# Antibody variants against an HTH gntR-type domain-containing protein

The target is an HTH gntR-type domain-containing protein: MEFKENRPIFIQIADNFCERILTGSLKNEERIPSVRETAAEFQVNPNTVVRTYNYLQETGIIRNQRGIGYFLTSDARNRTLSSRQNHFLNKELPQLFKTMSILKIDRDTLIAYYDDYINK

The starting antibody Fv, numbered sequentially along each chain: VH: EVQLVQSGAEVKKPGSSVKVSCKASGYTFTDYYLSWVRQAPGQGLEWMGEIDLSDGYAYYAQKFQGRVTITADESTSTAYMELSSLRSEDTAVYYCARAPFYSFGFDYWGQGTLVTVSS VL: NFMLTQPHSVSESPGKTVTISCTRSSGNDGRFTVQWYQQRPGSAPTTVIYRNDERASGVPDRFSGSIDSSSNSASLTISGLKTEDEADYYCQSFNTDTLYNVFGGGTKLTVL

Computed backbone of the complex, before any changes:
Amino acid sequence: MEFKENRPIFIQIADNFCERILTGSLKNEERIPSVRETAAEFQVNPNTVVRTYNYLQETGIIRNQRGIGYFLTSDARNRTLSSRQNHFLNKELPQLFKTMSILKIDRDTLIAYYDDYINK
Amino acid sequence: EVQLVQSGAEVKKPGSSVKVSCKASGYTFTDYYLSWVRQAPGQGLEWMGEIDLSDGYAYYAQKFQGRVTITADESTSTAYMELSSLRSEDTAVYYCARAPFYSFGFDYWGQGTLVTVSS
Amino acid sequence: NFMLTQPHSVSESPGKTVTISCTRSSGNDGRFTVQWYQQRPGSAPTTVIYRNDERASGVPDRFSGSIDSSSNSASLTISGLKTEDEADYYCQSFNTDTLYNVFGGGTKLTVL
Repeated sequence: MEFKENRPIFIQIADNFCERILTGSLKNEERIPSVRETAAEFQVNPNTVVRTYNYLQETGIIRNQRGIGYFLTSDARNRTLSSRQNHFLNKELPQLFKTMSILKIDRDTLIAYYDDYINK
Repeated sequence: EVQLVQSGAEVKKPGSSVKVSCKASGYTFTDYYLSWVRQAPGQGLEWMGEIDLSDGYAYYAQKFQGRVTITADESTSTAYMELSSLRSEDTAVYYCARAPFYSFGFDYWGQGTLVTVSS
Repeated sequence: NFMLTQPHSVSESPGKTVTISCTRSSGNDGRFTVQWYQQRPGSAPTTVIYRNDERASGVPDRFSGSIDSSSNSASLTISGLKTEDEADYYCQSFNTDTLYNVFGGGTKLTVL
């Protein structure tokens, strides 16, 4: 995985896990890779993965079962979807609308592009 | 014994910059985060940003984005916080604080560095 | 973005028990995990509790932390209160949306 410079590495790894949850590659209550396995996969320091997993626990997406490993929680997908929808609607959309205003792209043009995308 | 020893007090004029150091000892420097937290006179604690000492990545609170730079020198086990375009409201005691990767809390704090910004 | 609210001050007599609250404002649904710091006048903060209820090294067992997730509230409890416990106490939590560490406003504990 290639990391961006303007976003913490541990958050970018967490984003990858969230994407797997939303696409269905990881299902609720499923076991996820160990710290060591994830560190090898992403070619990062194991401490970065420890922080990634601590972050995912703080968001309620994963849990640690002592002596067994890390698992998605029973509401992991719903939590992930809600969080990502909220971020998109409250952070990304306002930025998109600001750019549209600067470039003089109106609502009807945006709707036309959306309709074309949906019909593919 | 874990210790975080900071540089001495500074008096600065508005518009200038200050660079505070935090020298770590008693542990493996790159196994921890280091945060900077400030406290204006009579006020509470305010988190400014952190550096992940395992990869050198720094992350800042939006309030300080563009004015603060957090760096580290592994060879001397020393972290630095530089704050530019100083104003009188930047007068505060500045603390470095260590956090383990399994926690978003701090386990050891530096002694603090008073930065006074006055004309 | 959320705020942590603490009472401005609390007081109690030596030997008694005091509880300091820390309440997260309404916000997103992340876990509420709280650290507690003690700051004596003129001194740097020191860590007393991390991850809700874990005492830092050297902290007496009369200091304890708890969390009530139903009310979005955390508590620091100090039993067997001593005059040396007189200090400012700060709670702190991590905001999973902004990635910032958030401190409460602090509580001044007076031991009368």

All structures and binding effects here are computed rather than measured, so they may be mistaken.

## Design 1: heavy Y33F

Heavy Y33F probably improves binding over the starting design, according to the prediction. In CDR-H1, the tyrosine rests against target R51. Phenylalanine keeps that contact and also meets target F10, which suggests that a ring without a hydroxyl suits this partly nonpolar spot. Nearby, the heavy D31 backbone gains a hydrogen bond to target N47, while heavy S54 settles against target N45 and bonds to target T48. This design becomes the reference, on which mutations are made and against which they are judged.

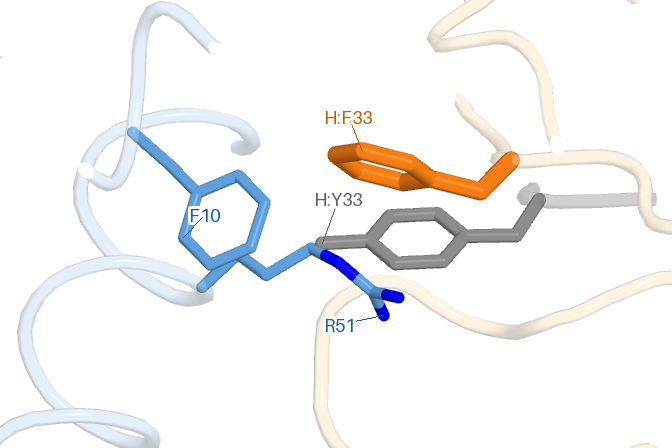
Heavy Y33F beside target F10 and R51, with the old side chain gray, the new one orange and target residues blue. Dashes in these pictures mark polar contacts in a single prediction; the discussion ignores those that don't recur across predictions.

## Design 2: heavy F33E

Heavy F33E, within the antibody's binding region, is predicted to disfavor binding. Glutamate forms a salt bridge with target R51 but gives up the ring's packing against target F10 and R51. Backbone hydrogen bonds also disappear, from heavy D31 to target N47 and from heavy F101 and Y102 to target N54. A complementary charge apparently cannot replace the ring. The reference keeps heavy F33.

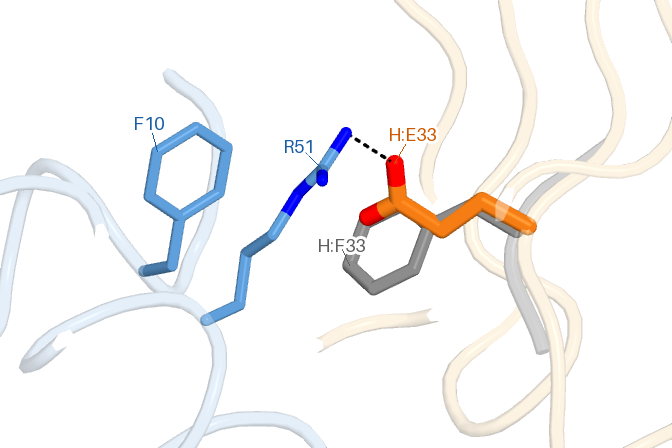
Heavy F33E with target F10 and R51.

## Design 3: heavy E50K and S54H

What heavy E50K and S54H do together, basically, is sharply reduce predicted binding. Both lie in CDR-H2, where E50 forms a salt bridge with target R51, and S54 touches target N45 and hydrogen-bonds to target T48. The variant cannot be placed reliably on the target. Lysine could repel the arginine, and histidine could crowd the serine's site, but their effects cannot be separated. Neither is kept.

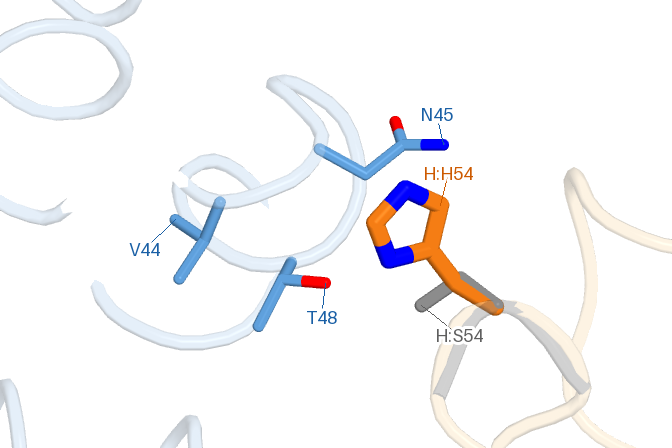
Heavy S54H overlaid on the reference pose, with target V44, N45 and T48.

## Design 4: heavy D31N and light T33V

Put simply, heavy D31N with light T33V is expected to make the antibody stick far less tightly. In the reference, the backbone of heavy D31 in CDR-H1 bonds to target N47, and light T33 in CDR-L1 bonds to target E58. Asparagine removes a negative charge, while valine replaces a hydroxyl with a methyl group. Either could matter, and there is no dependable model of the new complex to consult. The reference stands.

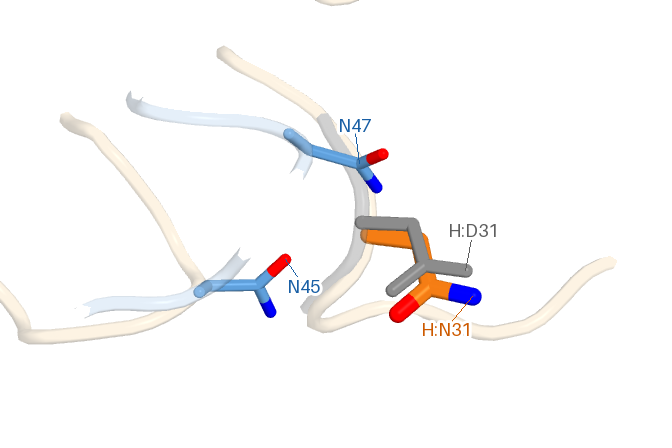
Heavy D31N overlaid on the reference pose, with target N45 and N47.

## Design 5: heavy F101Y

Our model suggests that heavy F101Y has little effect on recognition of the target. Either ring at this CDR-H3 position lies against target N47 and V50. The position's backbone hydrogen bond to target N54 goes, while heavy Y57 gains one to the backbone of target N6. The added hydroxyl seems to bring no net benefit, and the mutation is dropped.

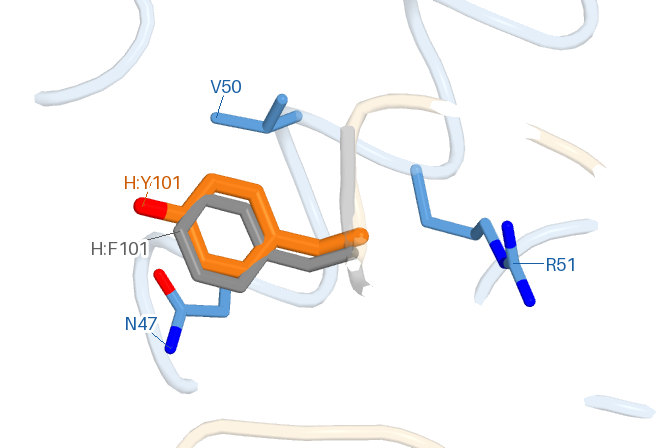
Heavy F101Y with target N47, V50 and R51.

## Design 6: heavy D31L

Heavy D31L probably impairs binding severely, judging by the prediction. No trustworthy bound arrangement emerges for the variant. The aspartate's hydrogen bond to target N47 uses its backbone, which leucine also has, so that contact alone does not explain the loss. A greasy side chain may simply be a poor match for these polar surroundings. Heavy D31 stays.

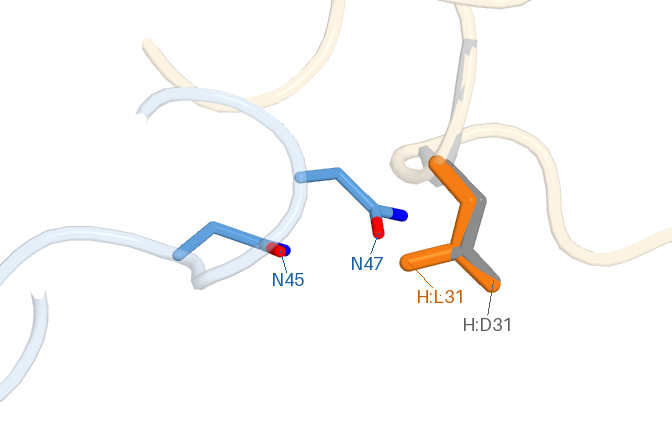
Heavy D31L overlaid on the reference pose, with target N45 and N47.

## Design 7: heavy F101A

Heavy F101A, within the CDR-H3 binding loop, is predicted to favor binding. Alanine still touches target N47 and V50, although the backbone hydrogen bond to target N54 is lost. Elsewhere, heavy Y59 gains contact with target F10. The large ring thus appears unnecessary, and removing it may let neighboring loops sit more comfortably. This design becomes the reference, carrying heavy Y33F and F101A.

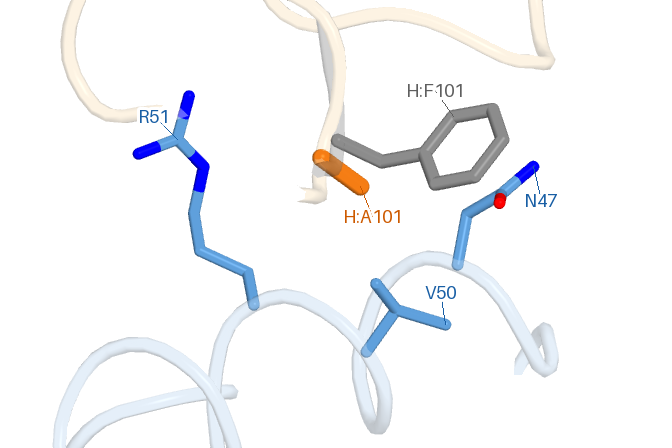
Heavy F101A with target N47, V50 and R51.

## Design 8: heavy D52E

What heavy D52E does, basically, is leave predicted binding about where it was. The CDR-H2 aspartate hydrogen-bonds to target T48. Glutamate, longer by one methylene group, loses this bond and only grazes target I9, F10 and T48. That hydrogen bond therefore seems dispensable, at least when the side chain remains acidic. The reference keeps the aspartate.

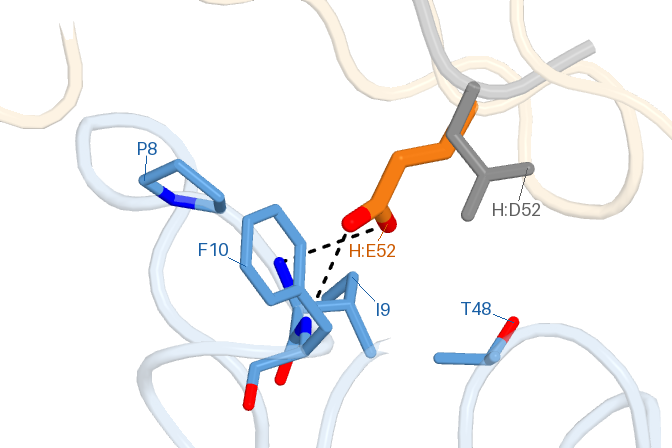
Heavy D52E with target P8, I9, F10 and T48.

## Design 9: light T33P

Put simply, light T33P makes the modelled antibody hold its target much less tightly. Threonine offers a hydrogen bond to target E58, whereas the proline variant has no convincing docked position. Proline lacks both the hydroxyl and the backbone amide hydrogen, and its ring restricts the backbone, so it may distort CDR-L1 as well as remove a contact. It is not carried forward.

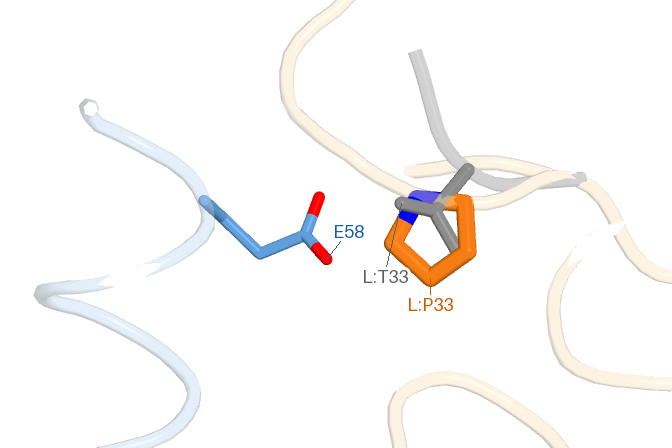
Light T33P overlaid on the reference pose, with target E58.

## Design 10: heavy D55N and light N101Y

Our model suggests that heavy D55N with light N101Y enhances recognition of the target. Heavy position 55 in CDR-H2 remains peripheral: aspartate brushes target I9, and asparagine brushes target I9 and T48. In CDR-L3, light N101 has no lasting target contact, but the longer tyrosine reaches target R51 with a hydrogen bond. The heavy A101 backbone also gains a bond to that arginine, while light F94 loses contact with target Y55.

Fuller bonding around target R51 is a plausible explanation, though neither mutation is tested alone. Both enter the new reference.

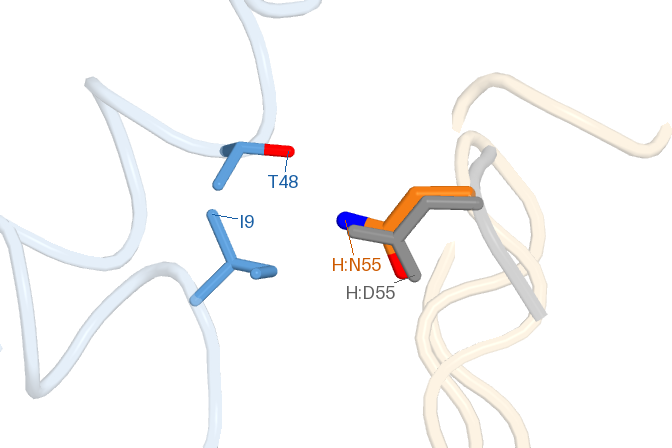
Heavy D55N with target I9 and T48.

## Design 11: heavy F33L and F104I

Heavy F33L with F104I probably impairs binding, and the predicted loss is large. Leucine at heavy 33 retains the contacts with target F10 and R51. In CDR-H3, F104 spans target F10, R51, N54, Y55 and E58, whereas isoleucine reaches only N54 and E58.

The surrounding contacts also shift. Heavy D52 and S54 lose their hydrogen bonds to target T48, and heavy S54 leaves target N45. New bonds join heavy D31 to target N45, and heavy D52 and N55 to the target backbone at I9 and R7, respectively. Losing the broad ring at heavy 104 may be the main cost, but the leucine could contribute. Both mutations are discarded.

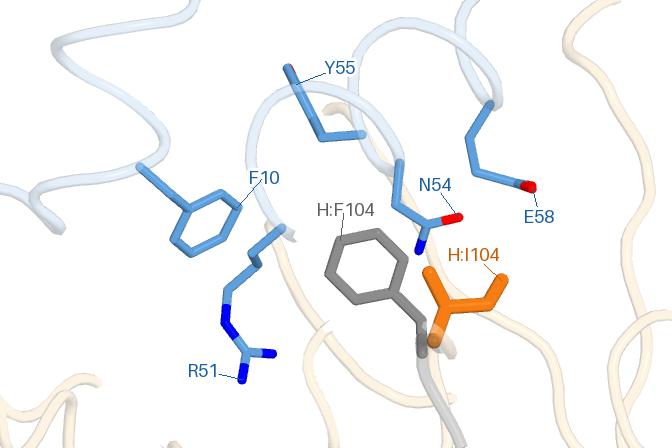
Heavy F104I with target F10, R51, N54, Y55 and E58.

## Design 12: heavy Y57F

Heavy Y57F, within the CDR-H2 binding loop, has a roughly neutral influence on predicted binding. Tyrosine lies against target E5 and I9, while phenylalanine lies along target E5, N6, R7 and P8. Either ring apparently finds adequate contact near the target's N-terminus, with no clear need for the hydroxyl. The reference is unchanged.

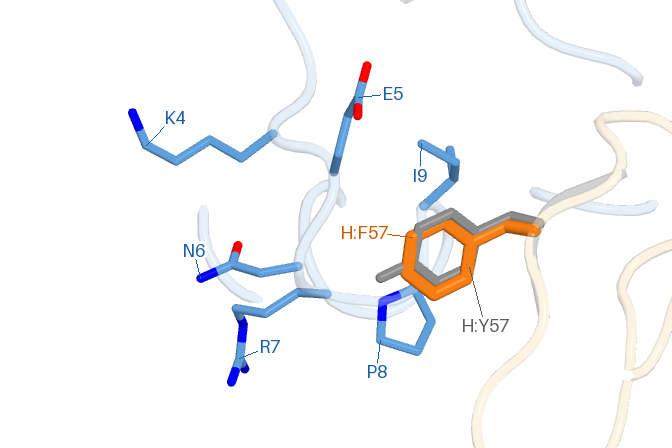
Heavy Y57F with target K4, E5, N6, R7, P8 and I9.

## Design 13: light T33S

What light T33S does, basically, is leave computed binding much as it was. Serine retains a hydroxyl but makes only glancing contact with target E58, in place of threonine's hydrogen bond. Losing that bond is therefore unlikely to explain the proline result by itself, and a small polar residue that preserves the loop's shape may be enough. Light T33 stays.

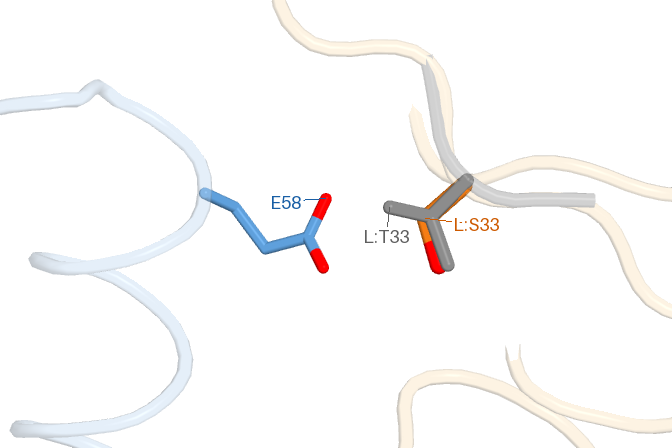
Light T33S with target E58.

## Design 14: heavy E50R

Put simply, heavy E50R is predicted to make the antibody stick far less tightly. The acidic partner of target R51 becomes another arginine, and the variant's placement on the target is uncertain. As with lysine in design 3, a salt bridge presumably gives way to repulsion, perhaps with crowding. Here the change at heavy 50 is enough by itself to cause the loss. The glutamate is retained.

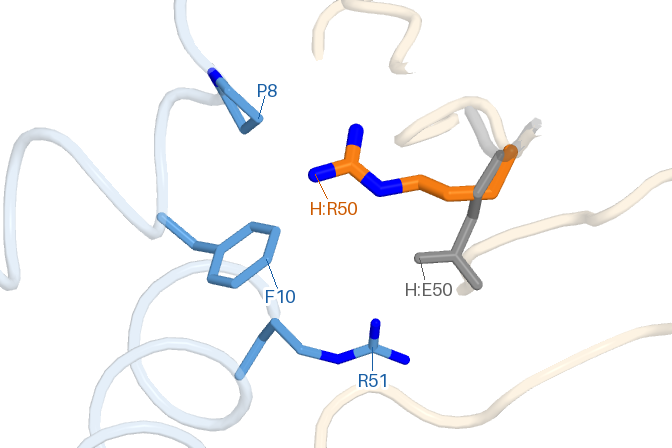
Heavy E50R overlaid on the reference pose, with target P8, F10 and R51.

## Design 15: light G30H

Our model suggests that light G30H hardly affects recognition of the target. The CDR-L1 glycine just skims target E58, while histidine rests on target T59. There seems to be room for a side chain here, but an added contact need not bring a net gain. The mutation is not adopted.

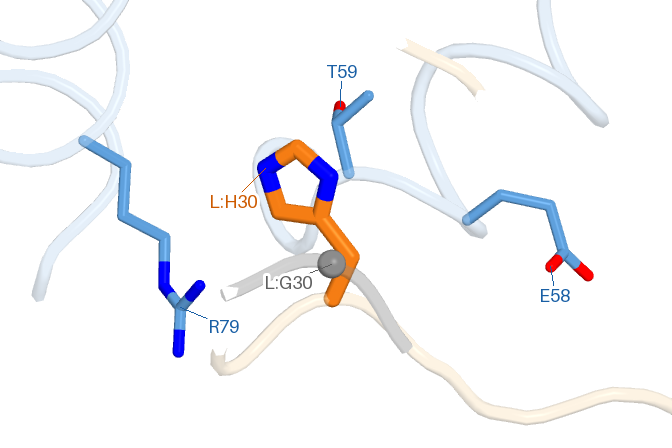
Light G30H with target E58, T59 and R79.

## Design 16: heavy A101L

Heavy A101L probably impairs binding, according to the model. Leucine touches target N47 and V50 as alanine does, but its backbone hydrogen bond goes to target N54 instead of R51. Light F94 also regains contact with target Y55. The bond to target N54 recalls the earlier phenylalanine at heavy 101, suggesting that bulk here holds CDR-H3 in a less favorable position. Alanine remains.

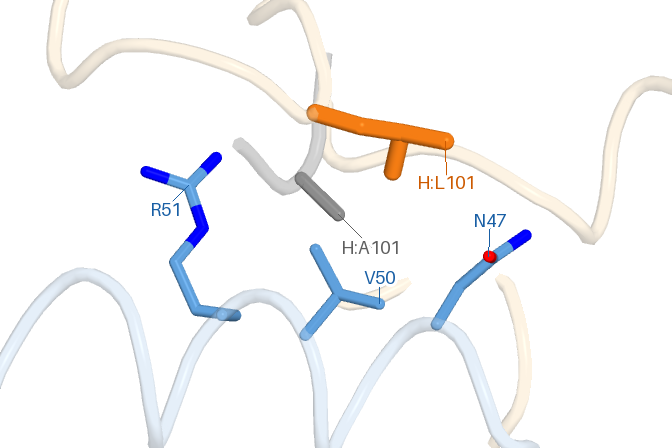
Heavy A101L with target N47, V50 and R51.

## Design 17: heavy D52H

Heavy D52H, within the binding region, is expected to strongly disfavor binding. Histidine leans on target P8 and F10 instead of bonding to target T48. Its neighbors suffer too: heavy E50 loses its salt bridge to target R51, heavy S54 its bond to target T48, and heavy Y59 its contact with target P8. Since glutamate is tolerated here, the likely problem is a wider disturbance of CDR-H2 by a bulky ring with no negative charge. The reference stands.

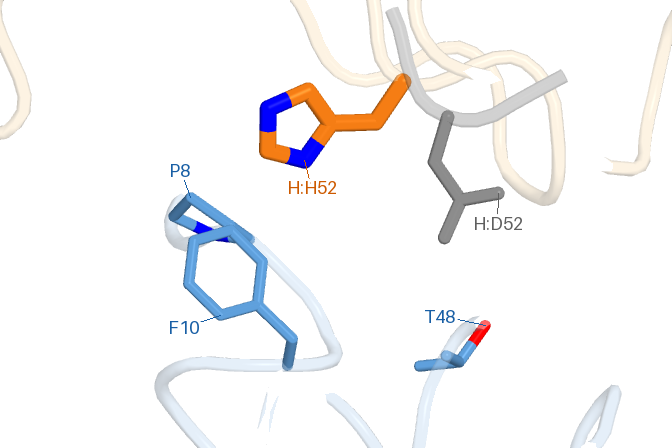
Heavy D52H with target P8, F10 and T48.

## The final design and what the target wants

Design 10 is the best overall, with far better predicted binding than the start. It carries heavy Y33F, D55N and F101A, together with light N101Y.

Its sequence is: VH: EVQLVQSGAEVKKPGSSVKVSCKASGYTFTDYFLSWVRQAPGQGLEWMGEIDLSNGYAYYAQKFQGRVTITADESTSTAYMELSSLRSEDTAVYYCARAPAYSFGFDYWGQGTLVTVSS VL: NFMLTQPHSVSESPGKTVTISCTRSSGNDGRFTVQWYQQRPGSAPTTVIYRNDERASGVPDRFSGSIDSSSNSASLTISGLKTEDEADYYCQSFNTDTLYYVFGGGTKLTVL

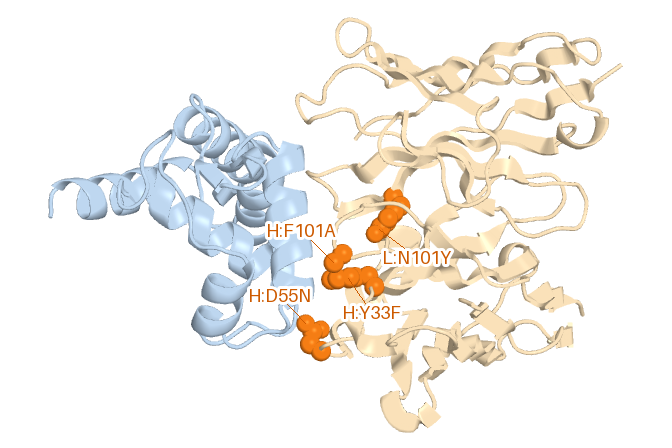
The whole final complex, with the target pale blue, the antibody pale orange and side chains that differ from the start as orange spheres.

The predictions favor a binder that surrounds target R51. Heavy E50 supplies the opposite charge, heavy F33 and F104 lay nonpolar rings against both this arginine and target F10, and light Y101 and the CDR-H3 backbone add hydrogen bonds. At heavy 101, a small alanine is preferred to a bulky side chain.

On one flank, the predictions favor compact polar residues, with heavy D31, D52 and S54 facing target N45, N47 and T48. On the other, light R31, T33, T96 and L99 together cover target I11, Y55, E58 and T59. There is some latitude for glutamate at heavy 52, phenylalanine at heavy 57, histidine at light 30 and serine at light 33.

The predictions argue against a positive charge at heavy 50, glutamate at heavy 33, leucine at heavy 31 or 101, histidine at heavy 52, proline at light 33, and replacing the rings at heavy 33 and 104 together with aliphatic side chains.